The starting design is a nanobody modelled against the bacterial growth inhibitor PemK, where it sits on a largely acidic helical patch and the nearby amino terminus.

Target sequence: MGLSQYDVCLVQLDPTVGKEIKKTRPCLILSPDEMNEFSHTIIIAPMTTKDHLEIPTRIRTKFQKKIGWIALDQLGSIDKRRITKTLGAINRTCISKIKAVLKEMLID

Starting nanobody: QVQLVESGGALVQPGGSLRLSCAASGFTISGKLVRWYRQAPGKEREWVAGMAGYGSRTSYEDSVKGRFTISRDDARNTVYLQMNSLKPEDTAVYYCNVKVDEHYWGQGTQVTVSS

Numbering runs sequentially along each chain, not by an antibody scheme. All structures and effects on binding are computational predictions, not measurements.

In CDR1, the binder's Leu33 packs against the target's Asp33, Glu37 and Phe38, while Arg35 forms a salt bridge with Glu37 and hydrogen bonds to Ser4 and the Leu3 backbone. Framework Trp47 rests on the target's Met1 and Gly2. In CDR2, Ala52, Arg57 and Ser59 gather around the target's Phe38, and the Gly53 backbone hydrogen bonds to Glu34. In CDR3, Lys99 and Glu102 form salt bridges with the target's Asp33 and Arg92, respectively.

Mutations are always in the binder. Each variant is built on, and compared with, the current lead, initially this design.

## Variant 1: positions 33 and 58

What happens on changing leucine 33 to arginine in CDR1 and threonine 58 to lysine in CDR2?

Result: Predicted affinity is far lower, and the variant has no reliable placement. Arginine might seem suited to the target's Asp33 and Glu37, but it replaces a compact hydrophobic group that also packs against Phe38. Thr58 only grazes that ring, making the leucine the likelier loss.

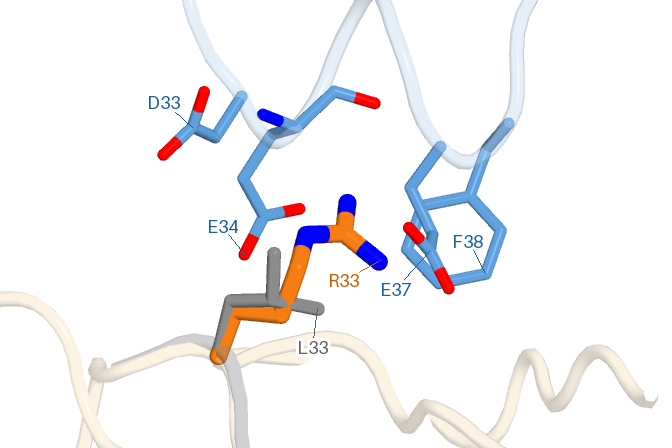
Leucine 33 to arginine, overlaid on the earlier pose, with the old side chain gray, the new one orange and target Asp33, Glu34, Glu37 and Phe38 blue. Dashes in these pictures mark polar contacts in a single prediction; the text counts only contacts that most of the models share.

## Variant 2: positions 33 and 102

How does the design fare with leucine 33 to asparagine and glutamate 102 to leucine?

Result: It is expected to be a much weaker binder, with no dependable pose. Asparagine is close to leucine in size but polar, and leucine at 102 cannot keep the salt bridge to the target's Arg92. Either loss could be responsible.

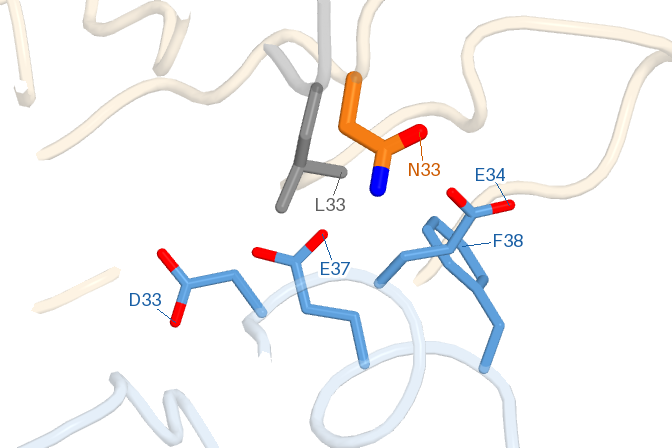
Leucine 33 to asparagine, with target Asp33, Glu34, Glu37 and Phe38.

## Variant 3: positions 33 and 57

What about leucine 33 to valine with arginine 57 to lysine?

Result: Computed binding goes down, and the pose is uncertain. Both mutations keep their chemical class, but valine has less reach than leucine. Lysine lacks the flat guanidinium group of Arg57, a residue that lies against the target's Phe38 and hydrogen bonds to its backbone. Shape may matter here as well as class.

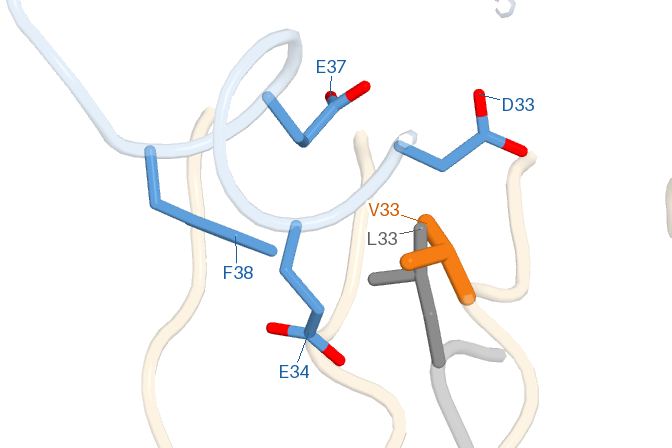
Leucine 33 to valine, with target Asp33, Glu34, Glu37 and Phe38.

## Variant 4: positions 35 and 59

What follows from arginine 35 to leucine and serine 59 to threonine?

Result: The pair is predicted to impair binding severely, leaving no trustworthy pose. Leucine cannot reproduce Arg35's bonds to the target's Leu3, Ser4 and Glu37. Threonine keeps a hydroxyl but adds a methyl where Ser59 hydrogen bonds to Glu37 and packs beside Phe38. Losing the arginine looks costlier, though it is not tested alone.

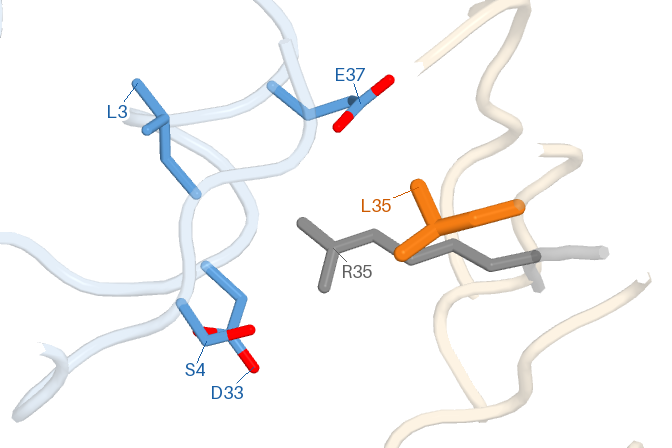
Arginine 35 to leucine, with target Leu3, Ser4, Asp33 and Glu37.

## Variant 5: positions 33 and 59

What do leucine 33 to phenylalanine and serine 59 to phenylalanine do?

Result: Predicted affinity drops sharply, and the binder cannot be placed with confidence. Both original residues pack against the target's Glu37 and Phe38, so the new rings may crowd the same spot. The serine's hydrogen bond to Glu37 also becomes impossible.

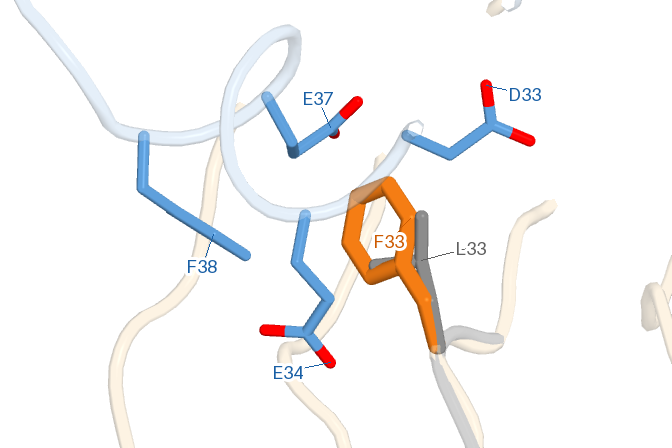
Leucine 33 to phenylalanine, overlaid on the earlier pose, with target Asp33, Glu34, Glu37 and Phe38.

## Variant 6: positions 52 and 103

How does binding respond to alanine 52 to tyrosine and histidine 103 to serine?

Result: Computed binding goes far down, with no convincing pose. Ala52 sits directly against the target's Phe38, where a tyrosine ring may be hard to fit. His103, in CDR3, only brushes the target's Ser4 and Asp33, so it has less obvious contact to lose.

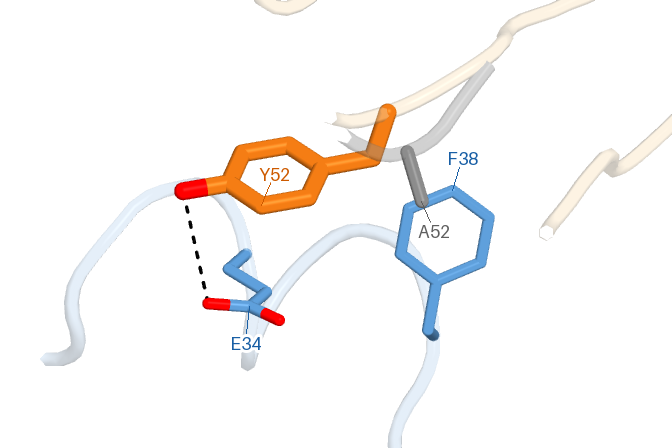
Alanine 52 to tyrosine, with target Glu34 and Phe38.

## Variant 7: positions 33 and 52

Where do leucine 33 to valine and alanine 52 to valine take the design?

Result: A much weaker binder is expected, and its placement is unclear. One contact with the target's Phe38 is shortened while another is enlarged. Valine 33 fares less badly in variant 3, hinting that valine 52 adds a cost, although the accompanying mutations differ.

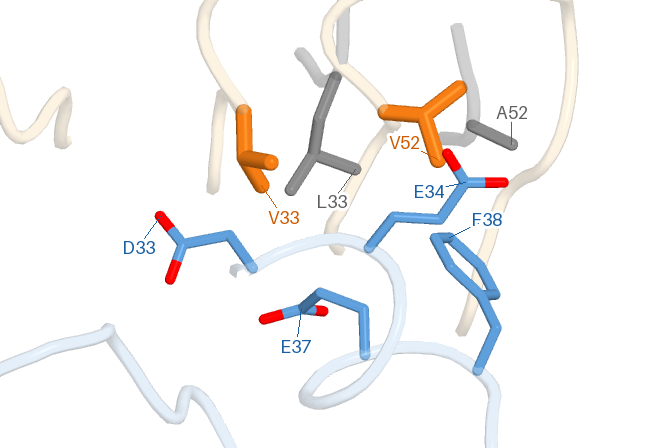
Leucine 33 to valine and alanine 52 to valine, with target Asp33, Glu34, Glu37 and Phe38.

## Variant 8: positions 99 and 103

What is the effect of lysine 99 to alanine and histidine 103 to asparagine?

Result: These mutations are predicted to impair binding greatly, and no firm pose emerges. Alanine has neither the length nor the charge for Lys99's salt bridge to the target's Asp33. Since His103 is peripheral, that is the more plausible explanation.

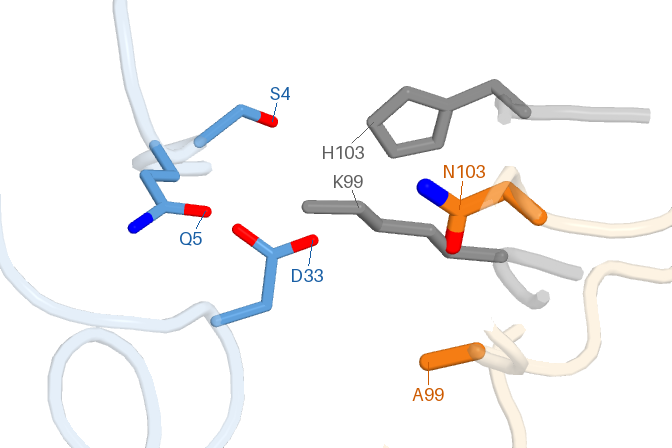
Lysine 99 to alanine and histidine 103 to asparagine, with target Ser4, Gln5 and Asp33.

## Variant 9: positions 57 and 99

What comes of arginine 57 to tyrosine with lysine 99 to arginine?

Result: Predicted affinity is much lower, and the pose is unresolved. Position 99 keeps a positive charge that could pair with the target's Asp33. Position 57 trades a flexible, charged contact with Phe38 for a stiff, neutral ring, the more drastic change.

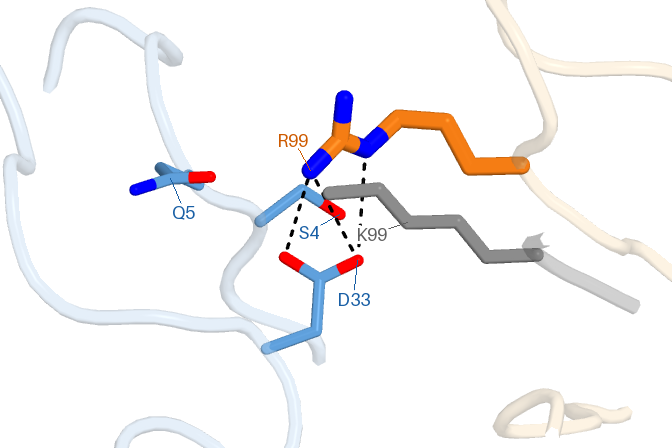
Lysine 99 to arginine, with target Ser4, Gln5 and Asp33.

## Variant 10: positions 50 and 58

How do glycine 50 to leucine and threonine 58 to valine play out in CDR2?

Result: Computed binding falls steeply, without a credible pose. Gly50 and Thr58 make only glancing contact with the target's Glu37 and Phe38, respectively, so lost contacts explain little. Leucine may need room that glycine leaves free.

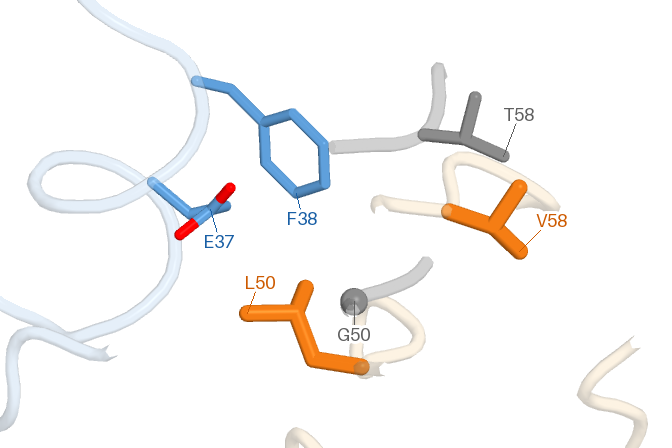
Glycine 50 to leucine and threonine 58 to valine, with target Glu37 and Phe38.

## Variant 11: positions 52 and 57

What if the mutations are alanine 52 to serine and arginine 57 to tyrosine?

Result: The variant is expected to bind far more weakly and has no settled placement. Serine adds only a hydroxyl beside the target's Phe38, whereas tyrosine replaces the arginine that packs on that residue and bonds to its backbone. Tyrosine 57 is shared with variant 9, making it the main suspect.

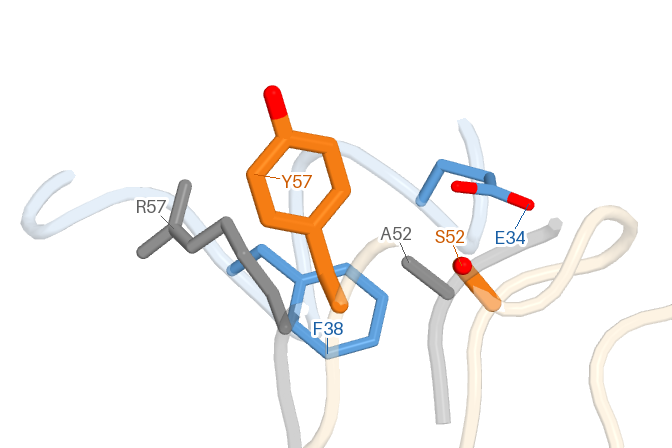
Arginine 57 to tyrosine and alanine 52 to serine, with target Glu34 and Phe38.

## Variant 12: positions 51 and 52

What happens with methionine 51 to valine and alanine 52 to serine?

Result: The pair is predicted to improve binding and becomes the current lead. Ser52 keeps alanine's packing on the target's Phe38 and adds a hydrogen bond to Glu34, against which the binder's Tyr54 now packs too. Position 51 only skims Phe38 before and after. The hydroxyl is the visible explanation, though valine may contribute, and the outcome strengthens the case against tyrosine 57.

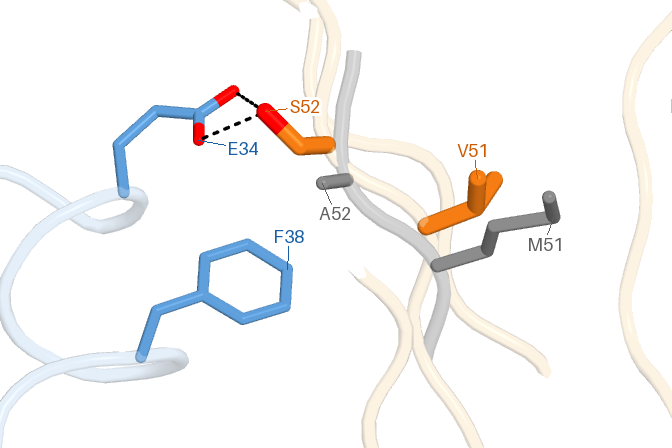
Alanine 52 to serine and methionine 51 to valine, with target Glu34 and Phe38.

## Variant 13: positions 52 and 53

How does the current lead respond to serine 52 to glycine and glycine 53 to asparagine?

Result: Predicted affinity is lower. Gly52 loses the hydrogen bond to the target's Glu34 and most of the contact with Phe38. Asn53 lacks glycine's backbone bond to Glu34, and Tyr54 stops packing there. Glycine at 53 may permit a loop shape that brings these groups to the glutamate.

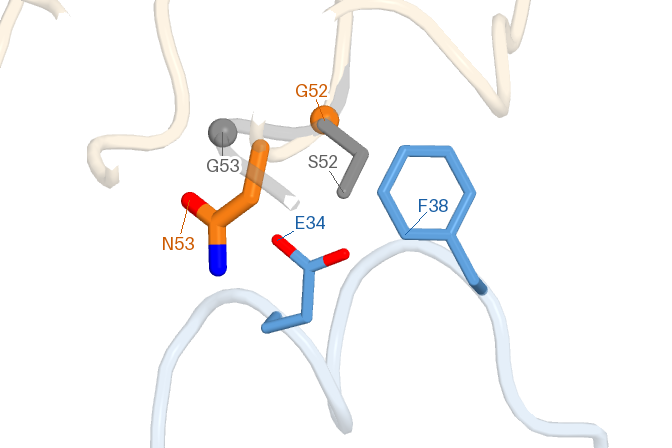
Serine 52 to glycine and glycine 53 to asparagine, with target Glu34 and Phe38.

## Variant 14: positions 52 and 53

And what of serine 52 to threonine with glycine 53 to glutamate?

Result: Computed binding goes down markedly, and the pose becomes unreliable. Threonine could in principle keep serine's hydrogen bond to the target's Glu34. Glutamate, however, puts a negative charge where the glycine backbone meets that acid, so repulsion is a reasonable guess.

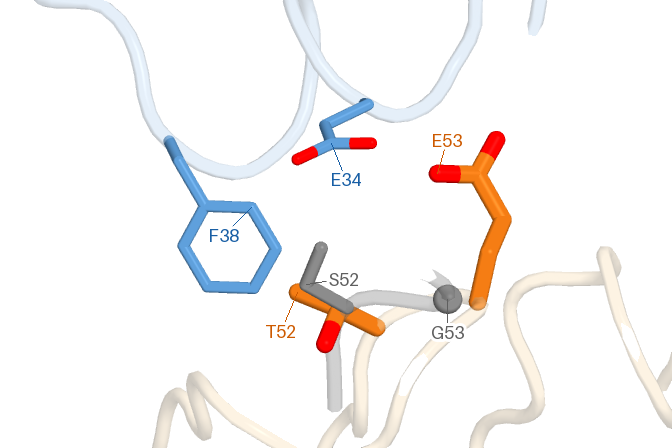
Serine 52 to threonine and glycine 53 to glutamate, with target Glu34 and Phe38.

## Variant 15: positions 55 and 99

What do glycine 55 to aspartate and lysine 99 to arginine bring?

Result: This is expected to be a stronger binder, and it becomes the current lead. Lys99, which hydrogen bonds to the target's Gln5 in the preceding lead, gives way to an arginine that bonds to the Gln5 backbone. Position 55, in CDR2, has no lasting target contact either way, and Arg57 loses its bond to the Phe38 backbone. These contacts do not clearly explain the gain, but arginine 99 now looks an unlikely culprit in variant 9.

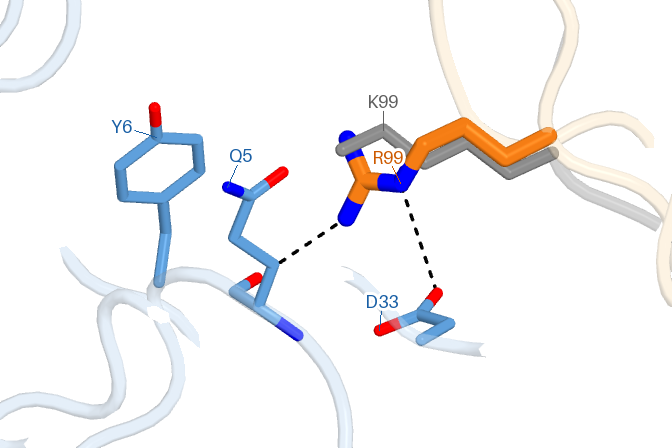
Lysine 99 to arginine, with target Gln5, Tyr6 and Asp33.

## Variant 16: positions 52 and 103

How does the design fare with serine 52 to isoleucine and histidine 103 to tyrosine?

Result: The mutations are predicted to impair binding. Ile52 packs against the target's Glu34 and Phe38, so some bulk fits here, but it cannot make serine's hydrogen bond. Gly53 loses its bond to Glu34, and Arg99 its bond to the Gln5 backbone. Tyr103 gains packing and a hydrogen bond with the target's Asp33, apparently too little to compensate.

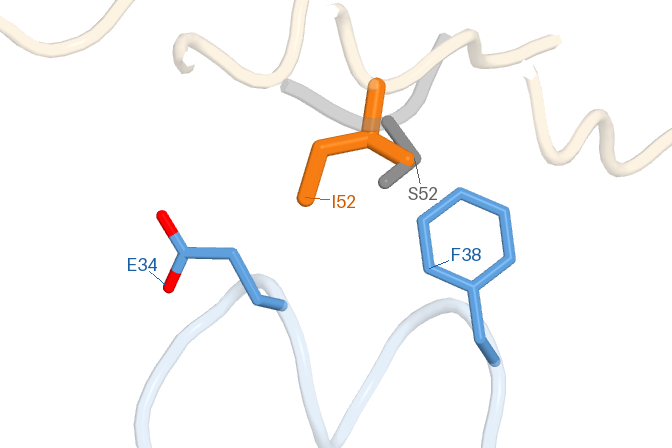
Serine 52 to isoleucine, with target Glu34 and Phe38.

## Variant 17: positions 33 and 52

What follows from leucine 33 to phenylalanine and serine 52 to aspartate?

Result: Predicted affinity is far lower, with no secure placement. In the current lead, Leu33 fits against the target's Asp33, Glu34, Glu37 and Phe38, a fit the ring may disturb. Aspartate replaces a hydrogen bond donor to Glu34 with a like charge. Either could account for the drop.

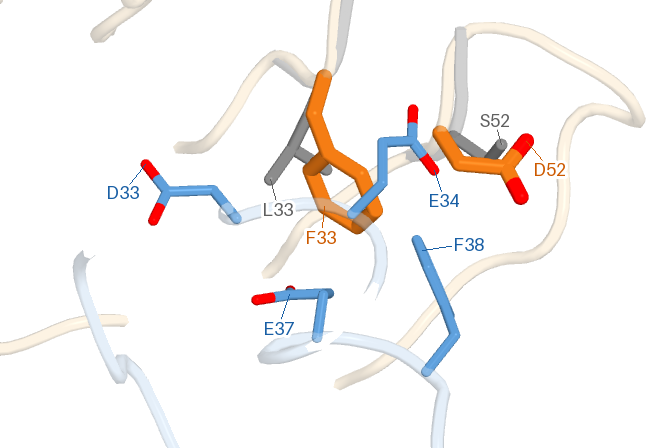
Leucine 33 to phenylalanine and serine 52 to aspartate, overlaid on the earlier pose, with target Asp33, Glu34, Glu37 and Phe38.

## Variant 18: positions 58 and 100

What is the effect of threonine 58 to arginine and valine 100 to isoleucine?

Result: Computed binding goes up, making this the current lead. Arg58, like threonine, only grazes the target's Phe38, and position 100 in CDR3 makes no consistent target contact before or after. Direct contacts leave the gain unexplained. Added positive charge near an acidic patch, or a better supported CDR3, might contribute.

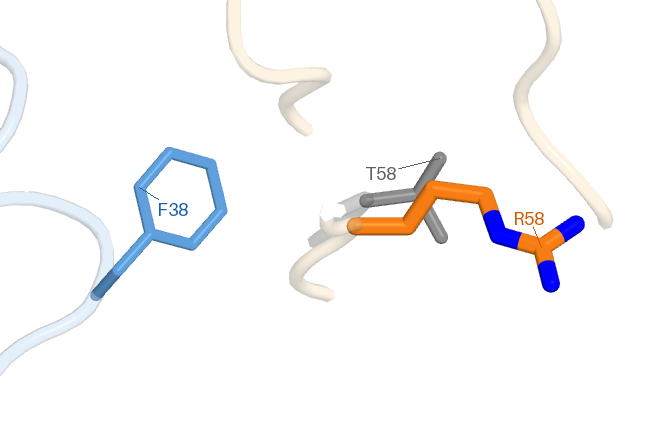
Threonine 58 to arginine, with target Phe38.

## The resulting design

Variant 18 is the best overall, carrying Val51, Ser52, Asp55, Arg58, Arg99 and Ile100. Its predicted affinity is far higher than the starting design's, although confidence in the modelled interface is only moderate.

Final nanobody: QVQLVESGGALVQPGGSLRLSCAASGFTISGKLVRWYRQAPGKEREWVAGVSGYDSRRSYEDSVKGRFTISRDDARNTVYLQMNSLKPEDTAVYYCNVRIDEHYWGQGTQVTVSS

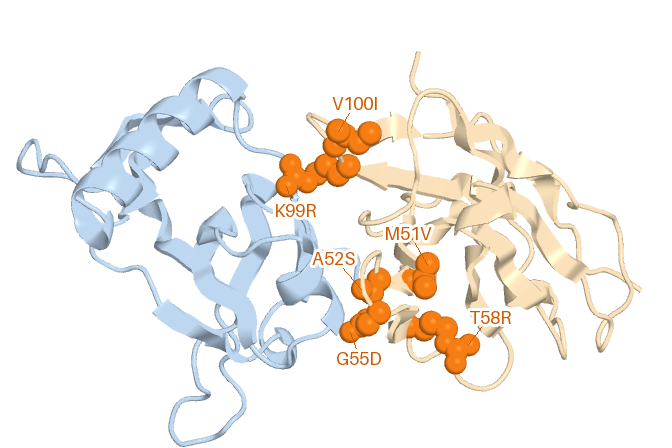
The whole final complex, with the target pale blue, the binder pale orange and side chains that differ from the start as orange spheres.

## What PemK asks of a binder

The predictions favor close packing around the target's Phe38, with hydrogen bond donors and positive charges facing its Asp33, Glu34 and Glu37. Because mutations come in pairs, preferences at single positions remain inferences.

Around Phe38, they favor the binder's mid-sized, hydrophobic Leu33 and long Arg57. For Glu34, they favor a small hydroxyl at 52 and glycine at 53, with Tyr54 packing alongside. Glu37 is served by Arg35, Ser59 and Trp47, with Arg35 and Trp47 also holding the target's amino terminus. Position 99 suits a long, positive side chain: in the final model, Arg99 forms a salt bridge with the target's Asp33 and hydrogen bonds to Gln5, while His103 bonds to Ser4.

The predictions argue against replacing Leu33, Arg35 or Arg57, removing the charge at 99, adding bulk at 50 or 59, and placing aromatics at 52 or acids at 52 or 53. They favor keeping this core and refining it with modest changes, such as a hydroxyl within reach of a target carboxylate.